The target is ribonuclease K6 from the degu, Octodon degus, a member of the RNase A family.

Target sequence: MSKQFANKHIMTESKSCNTTRVPINQAMRKCKESNTFLHVSLKDVYKVCDSKPISCKNGAQLCHKSENLVGMTACNIKIKDETLEKCTYNEMKVNDYYTVACILPGSSTKLTPSHLD

The binder is a nanobody that starts from this sequence: QVQLQESGGGLVQAGGSLRLSCAASGRTFSRLAMGWFRQAPGKEREFVAAVLPGEGFTYYADSVKGRFTISRDNAKNTVFLQMNSLKPEDTAVYYCAGVESETLSKLLRGAAYWGKGTQVTVSS

Backbone model:
């Protein structure tokens, strides 16, 4: 579960939208319109899950906001292609707070990141 | 110092309902994260449900979601666990627990106050 969050939303600063999006697009069998990648470790996101909860945008009471600004890359589709690896993306690099939804999977006592809000 | 005392346990048929109460002594109840844990013989204690202070966000273990409801009454210094659609697998000693924190994680891994427990037995 947390591996899926990391694959979808965590990348190193040296990678690009066009490279990092290939596995996501292949899993979806289409080029995803937009996605945000955080320049943090998964351990950092688990720490955010241990903070005081806030409401998500949809009103669910399971969201948590980062304590500090973090680097992130917003990827937005630029050119779609039938060959998924050939889709290209505009990059916008920003420093901002992020909000993550956290859940307790199964019988766990450890809140686990599920998606960016 | 906070002392917790559970009540409302007992024997109930499968499919039945039971309501547990946890009375807290002390002046800080409204600042406590409160929860219920349970332990069946030969098993480790497991989380059941929690209610945080302030806005009162609630959390449930997957095994009880939709069947159990946690609530609190700060005026009476009491936490409740309404248990519906009970199953033999719910048979356990139920413990009330608390900690002065606004986070679920602190309750789950660092609860400071514990009741003595109340037995719930669900017959098939």
């Amino acid at each position: 579960m947390s591996k899926q969050f990391a694959n979808k939303h965590i990348m190193t600063e040296s990678k690009s939208c066009n490279t990092t999006r290939v596995p996501i697009n292949q899993a979806m069998r289409k080029c995803k319109e937009s996605n945000t990648f955080l320049h943090v470790s998964l351990k950092d996101v688990y720490k955010v899950c241990d903070s005081k909860p806030i409401s998500c945008k949809n009103g669910a009471q399971l969201c948590h906001k980062s304590e500090n600004l973090v680097g992130m890359t917003a990827c937005n589709i630029k050119i779609k292609d039938e060959t998924l690896e050939k889709c290209t993306y505009n990059e916008m690099k920003v420093n901002d707070y992020y909000t993550v939804a956290c859940i307790l999977p199964g019988s766990s006592t450890k809140l686990t990141p599920s998606h960016l809000d | 110092q906070v002392q917790l005392q559970e009540s409302g346990g007992g024997l109930v048929q499968a499919g039945g309902s039971l309501r547990l109460s946890c009375a807290a002594s002390g002046r800080t109840f409204s600042r406590l994260a409160m929860g219920w844990f349970r332990q069946a013989p030969g098993k480790e204690r497991e989380f059941v449900a929690a209610v945080l202070p302030g806005e009162g966000f609630t959390y449930y273990a997957d095994s009880v979601k939709g069947r159990f409801t946690i609530s609190r009454d700060n005026a009476k210094n009491t936490v409740f666990l309404q248990m519906n659609s009970l199953k033999p697998e719910d048979t356990a000693v139920y413990y009330c627990a608390g900690v002065e924190s606004e986070t679920l994680s602190k309750l789950l891994r660092g609860a400071a106050y514990w009741g003595k427990g109340t037995q719930v037995t669900v017959s098939s």

The site consists mostly of loops. On the target, D50 sits in a helix and leads into S51, K52, P53 and I54, which join Q61 and the stretch from L104 to L111 to form the binding surface. The nanobody meets it with CDR2, CDR3 and some framework residues. Numbering is sequential along each chain and follows no antibody scheme.

All structures here are modeled, and every effect on binding is an estimate that no experiment has tested. Each mutant is compared with its parent, the best design up to that point.

Predicted affinity for the target improves after the CDR3 changes E100R, L104F and S105T. Binder position 100 has no steady target contact with either residue. At binder position 104, leucine lies against target L104 and L111, whereas phenylalanine rests on target P53. T105 keeps the serine's hydrogen bond to target D50. Elsewhere, binder Y59 gains contacts with target L62 and L104, and binder R109 loses its salt bridge to D50. This mutant alone cannot show which change helps, and all three are carried forward.

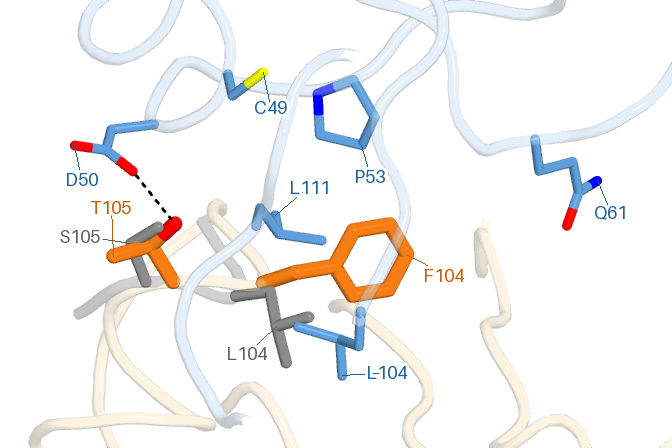
Binder changes S105T and L104F near target D50, P53, L104 and L111, with old side chains in gray, new ones in orange and target residues in blue. Each close-up shows one of several predicted models, with close polar atoms joined by dashes; the text goes by what most predictions agree on, which may be fewer bonds.

Consider Y59F in CDR2 with L108N in CDR3. Relative to the parent, computed affinity is sharply lowered. In the parent, binder Y59 hydrogen bonds to the backbone of target L104, and binder L108 sits against target L104 and L111. The mutant cannot be placed reliably on the target, so its contacts are unknown. A polar amide may suit those leucines poorly, but its effect cannot be separated from the loss of the hydroxyl. Neither change is kept.

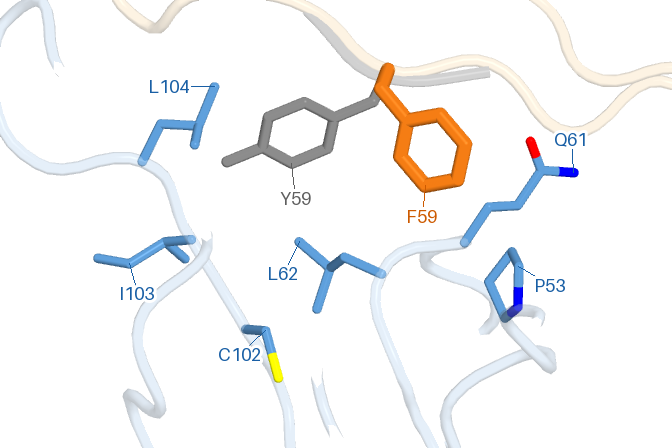
Binder change Y59F, overlaid on the parent's pose, near target Q61, L62 and L104.

Judged against the parent, the G110N mutant's predicted hold on the target is far looser. This CDR3 glycine makes no steady target contact, and the mutant has no dependable pose, so contacts do not explain the loss. Glycine may permit a backbone shape or a close fit that the loop needs, and it stays.

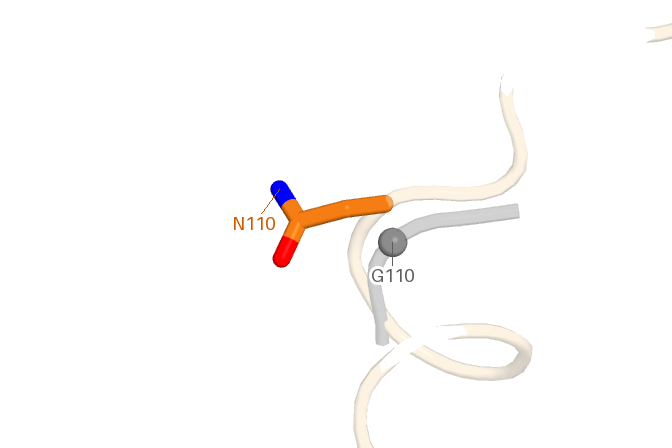
Binder change G110N, with no target residue close enough to be drawn.

The complex formed by the target and the binder bearing Y59V and F104W is expected to be much looser than the parent's. The parent's Y59 touches target L62 and L104, and its F104 touches target P53, but no clear arrangement emerges for the mutant. Valine shortens one side chain while tryptophan enlarges the other, and either could spoil the fit. Both are dropped.

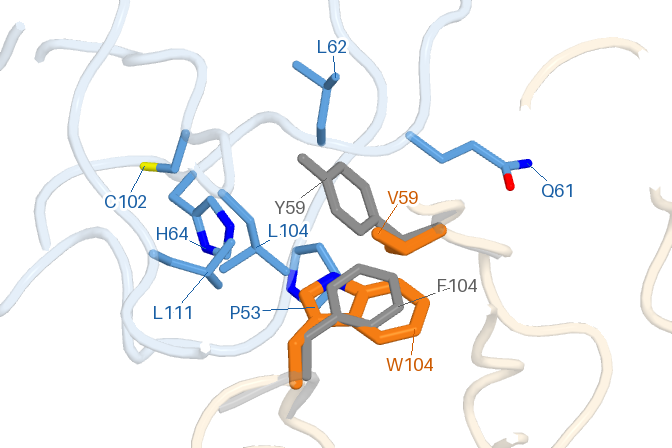
Binder changes Y59V and F104W, overlaid on the parent's pose, near target P53, L62, L104 and L111.

After E102W and R109L in CDR3, predicted affinity is greatly reduced. Binder E102 forms a salt bridge with target K52 in the parent, while binder R109 hydrogen bonds to target T109 and lies against K110. The mutant's placement is uncertain. Hydrophobic replacements cannot reproduce these charged side chains' interactions, which may explain the loss, and the parent stands.

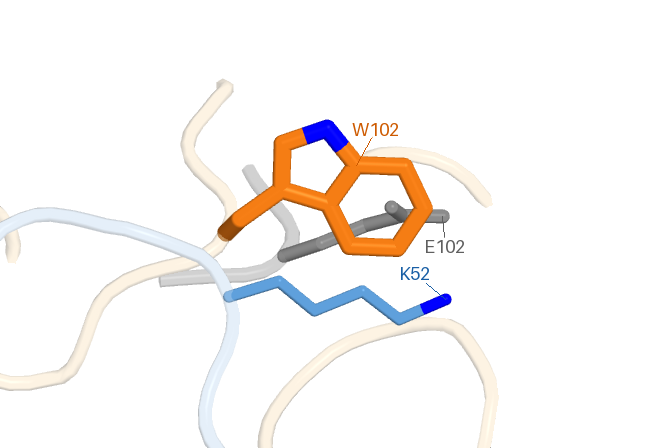
Binder change E102W beside target K52.

Now take R109Y alone. Modeled affinity falls far below the parent's. Arginine reaches target T109 and K110, whereas the tyrosine mutant finds no convincing pose. Because this change is isolated, it suggests that the position needs arginine's charge, flexibility or hydrogen bonding, which a rigid neutral ring does not match. Arginine is retained.

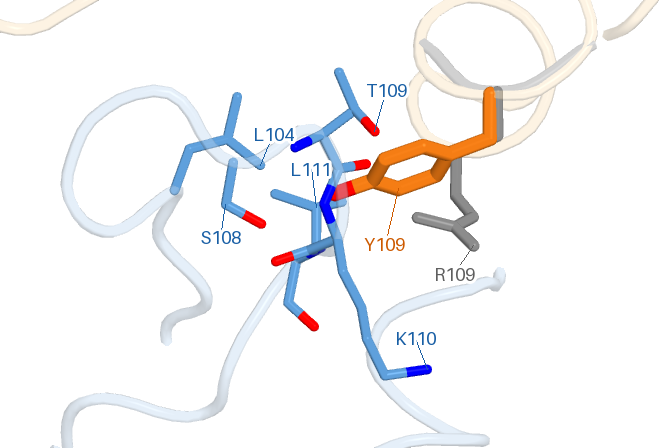
Binder change R109Y, overlaid on the parent's pose, near target T109, K110 and L111.

Compared with the parent, the F57Y mutant is predicted to hold the target far more loosely. Binder F57, in CDR2, nestles against target P53, I54, S55 and Q61. Tyrosine adds only a hydroxyl, yet the binding geometry becomes unreliable. There may be no room for that oxygen, or no partner to make up for burying it. Phenylalanine stays.

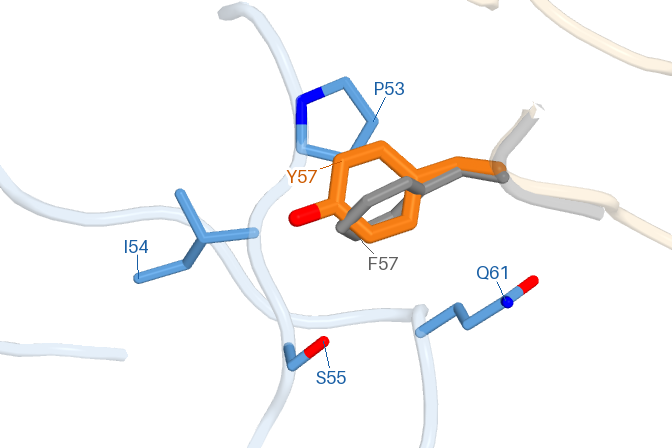
Binder change F57Y among target P53, I54, S55 and Q61.

With L108I and R109Y, the modeled complex is much looser than the parent's. Binder Y109 touches target T109 and K110, as arginine does, and hydrogen bonds to their backbones. However, I108 has no steady contact where leucine meets target L104 and L111, and binder framework residue F47 also loses touch with target L104. Plausible hydrogen bonds are thus no guarantee of a gain. R109Y is already costly alone, so isoleucine need not be at fault. The pair is discarded.

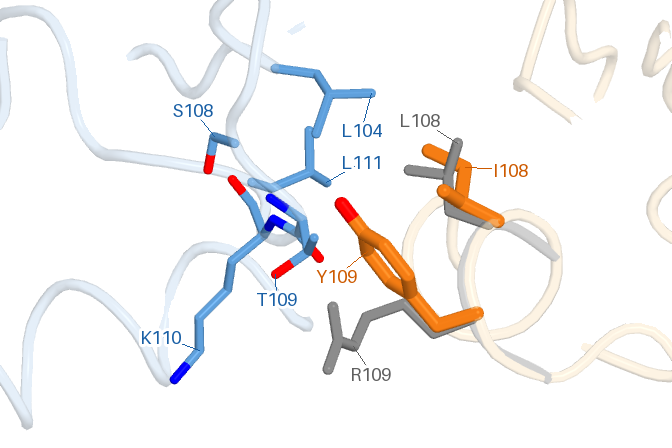
Binder changes R109Y and L108I near target L104, T109, K110 and L111.

Computed affinity after R100E, which restores the starting residue, is reduced. Neither side chain contacts the target steadily, so the interface offers no direct explanation, though overall charge or CDR3 shape could be involved. The reversal does indicate that arginine contributes to the first mutant's gain, and R100 remains.

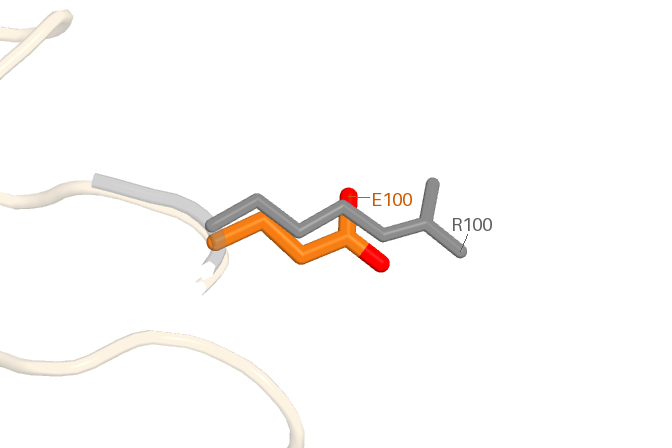
Binder change R100E, with no target residue near enough to appear.

Consider F57M, T103H and L108T together. Expected affinity is far lower than the parent's. In the parent, F57 covers the patch around target P53, T103 touches target S51, and L108 meets target L104 and L111. The mutant yields no trustworthy pose. With a ring removed, a small residue enlarged and a leucine made polar, the cause cannot be assigned, and none is kept.

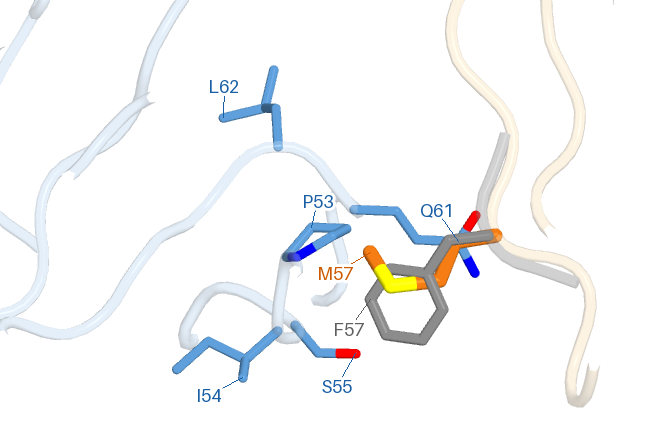
Binder change F57M, overlaid on the parent's pose, near target P53, I54, S55 and Q61.

Judged against the parent, the mutant with G56D, F57T and Y59F has a much weaker predicted grip. Binder G56 only grazes target Q61 in the parent, while F57 and Y59 lie against the surfaces around target P53 and L104. The new contacts cannot be established. Added charge, lost glycine flexibility, the missing ring or the missing hydroxyl could each unsettle CDR2, and the parent is unchanged.

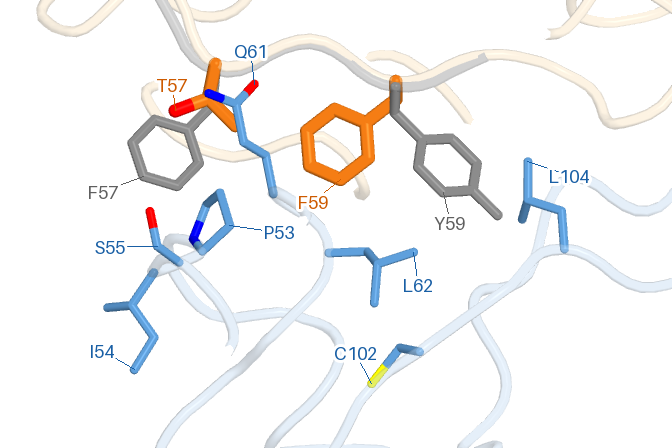
Binder changes Y59F and F57T, overlaid on the parent's pose, near target P53, Q61, L62 and L104.

The binder bearing T105S and L108I is predicted to form a tighter complex than the parent does. Serine, the starting residue at binder position 105, keeps the hydrogen bond and packing with target D50, so threonine's methyl appears unnecessary. At binder position 108, isoleucine still meets target L104 but trades L111 for T109. Both changes preserve chemistry while adjusting shape. Their separate effects are unresolved here, and this mutant becomes the parent.

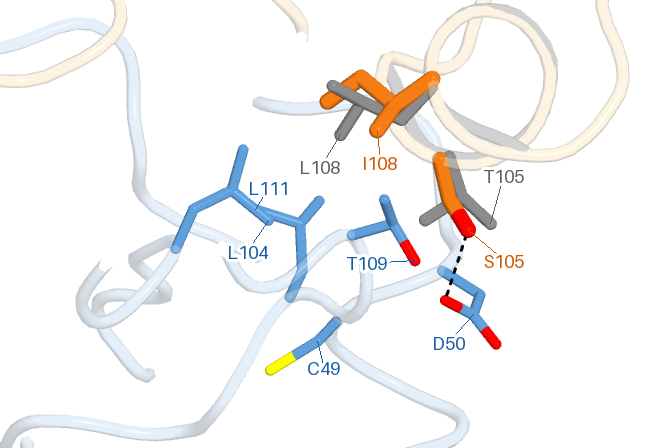
Binder changes T105S and L108I near target D50, L104, T109 and L111.

Predicted affinity after Y59L is improved. Tyrosine lies against target L62 and L104 and hydrogen bonds to the L104 backbone, whereas leucine only brushes target L104 and L111. Meanwhile, binder framework residue D62 gains a hydrogen bond to the backbone of target G106. Leucine may let the nanobody settle in a way that outweighs the lost contacts. The earlier replacements at position 59 all come with other changes, so they never establish a need for tyrosine. L59 is carried forward.

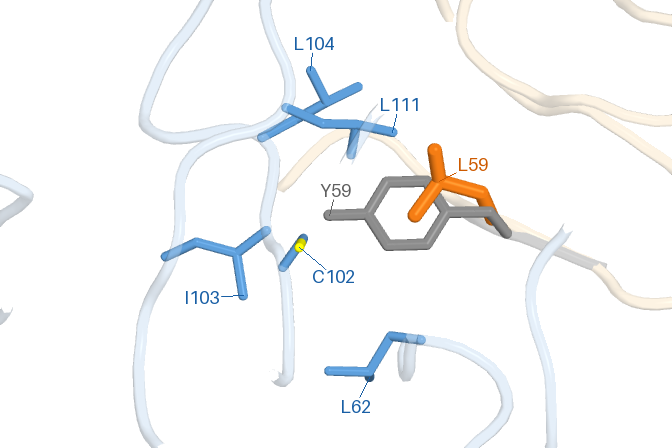
Binder change Y59L near target L62, L104 and L111.

Take the reversal I108L. Relative to the parent, computed affinity is about the same. Both isomers touch target L104 and T109, although the bond from binder D62 to target G106 disappears with leucine. Either side chain seems adequate in this background, and that bond alone is probably not decisive. The parent keeps I108.

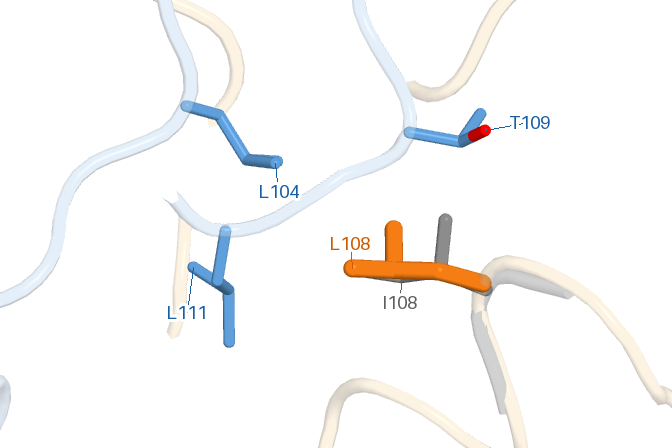
Binder change I108L beside target L104, T109 and L111.

Against the parent, the mutant carrying F57L, F104Y and I108L has a looser modeled hold. Binder L57 retains target P53, I54 and Q61 but loses S55. Binder Y104 keeps P53 and adds target L111 and a hydrogen bond to the Q61 backbone. Position 108 keeps its partners, while binder D62 again loses its bond to target G106. Since I108L alone is roughly neutral, suspicion falls on the other changes, perhaps on the reduced coverage at position 57. None is adopted.

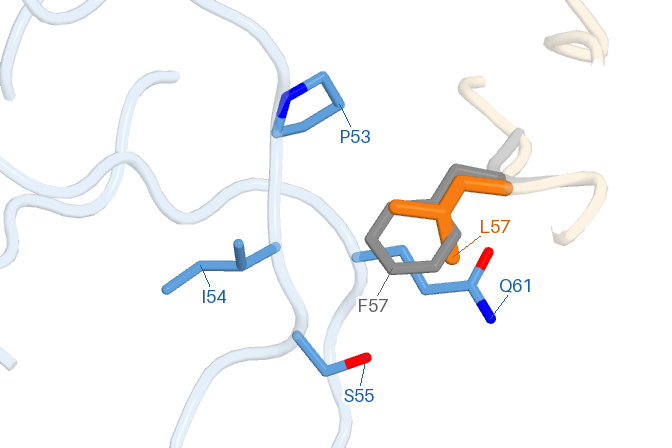
Binder change F57L among target P53, I54, S55 and Q61.

The complex with T58N, L59W and R109A is expected to be far looser than the parent's. In the parent, binder T58 hydrogen bonds to target Q61, L59 lightly touches target L104 and L111, and R109 both forms a salt bridge with target D50 and bonds to the T109 backbone. The mutant has no reliable placement. Alanine cannot supply arginine's interactions, tryptophan may crowd the interface, and asparagine may fit Q61 differently. All three are set aside.

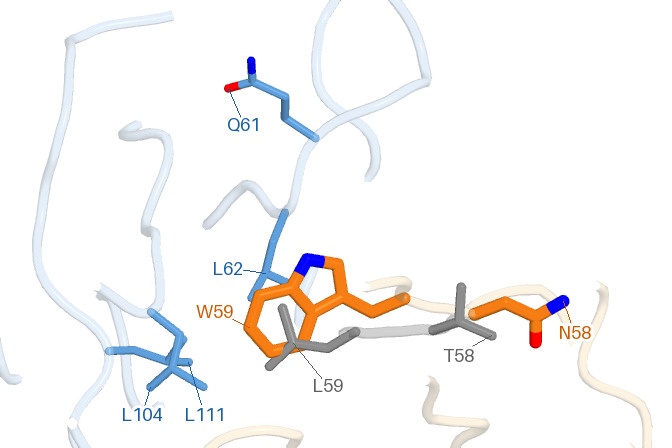
Binder changes L59W and T58N near target Q61, L62, L104 and L111.

After F57L, F104A and S105E, predicted affinity drops steeply. The parent's F57 and F104 both rest on target P53, and its S105 hydrogen bonds to target D50, but the mutant's contacts are unresolved. Removing both rings could weaken packing on the proline, and glutamate could repel the aspartate. The parent is retained.

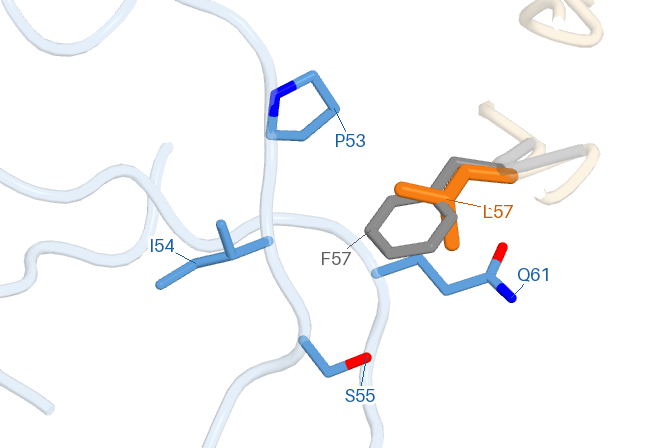
Binder change F57L, overlaid on the parent's pose, near target P53, I54, S55 and Q61.

The best design overall carries Y59L, E100R, L104F and L108I. Its interface is modeled with confidence, and it is predicted to bind far better than the starting nanobody.

Final sequence: QVQLQESGGGLVQAGGSLRLSCAASGRTFSRLAMGWFRQAPGKEREFVAAVLPGEGFTLYADSVKGRFTISRDNAKNTVFLQMNSLKPEDTAVYYCAGVRSETFSKLIRGAAYWGKGTQVTVSS

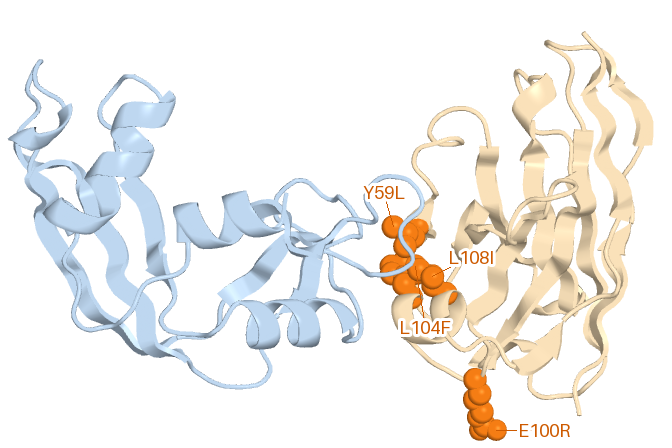
The whole final complex, with the target in pale blue, the binder in pale orange and side chains that differ from the start as orange spheres.

The predictions favor a binder that covers two hydrophobic patches on this target. Around target P53, they favor phenylalanines at binder positions 57 and 104, supported by binder L52, with the most direct evidence for F57. Around target L104, they favor binder F47, isoleucine or leucine at 108, and leucine over tyrosine at 59.

Polar contacts complete the modeled interface. Binder E102 pairs with target K52, binder T58 bonds to target Q61, and binder T103 rests on target S51. A small hydroxyl side chain at binder position 105 and arginine at 109 both engage target D50, with the arginine also reaching target T109. Binder R100 and G110 are favored even without steady target contacts.

The clearest changes to avoid, each tested alone, are F57Y, R109Y, G110N and R100E. Polar residues at binder position 108, nonaromatic residues at 57, tryptophan at 59, 102 or 104, and an acid at 105 also accompany weaker predicted binding, but only in combinations, so those warnings are less certain.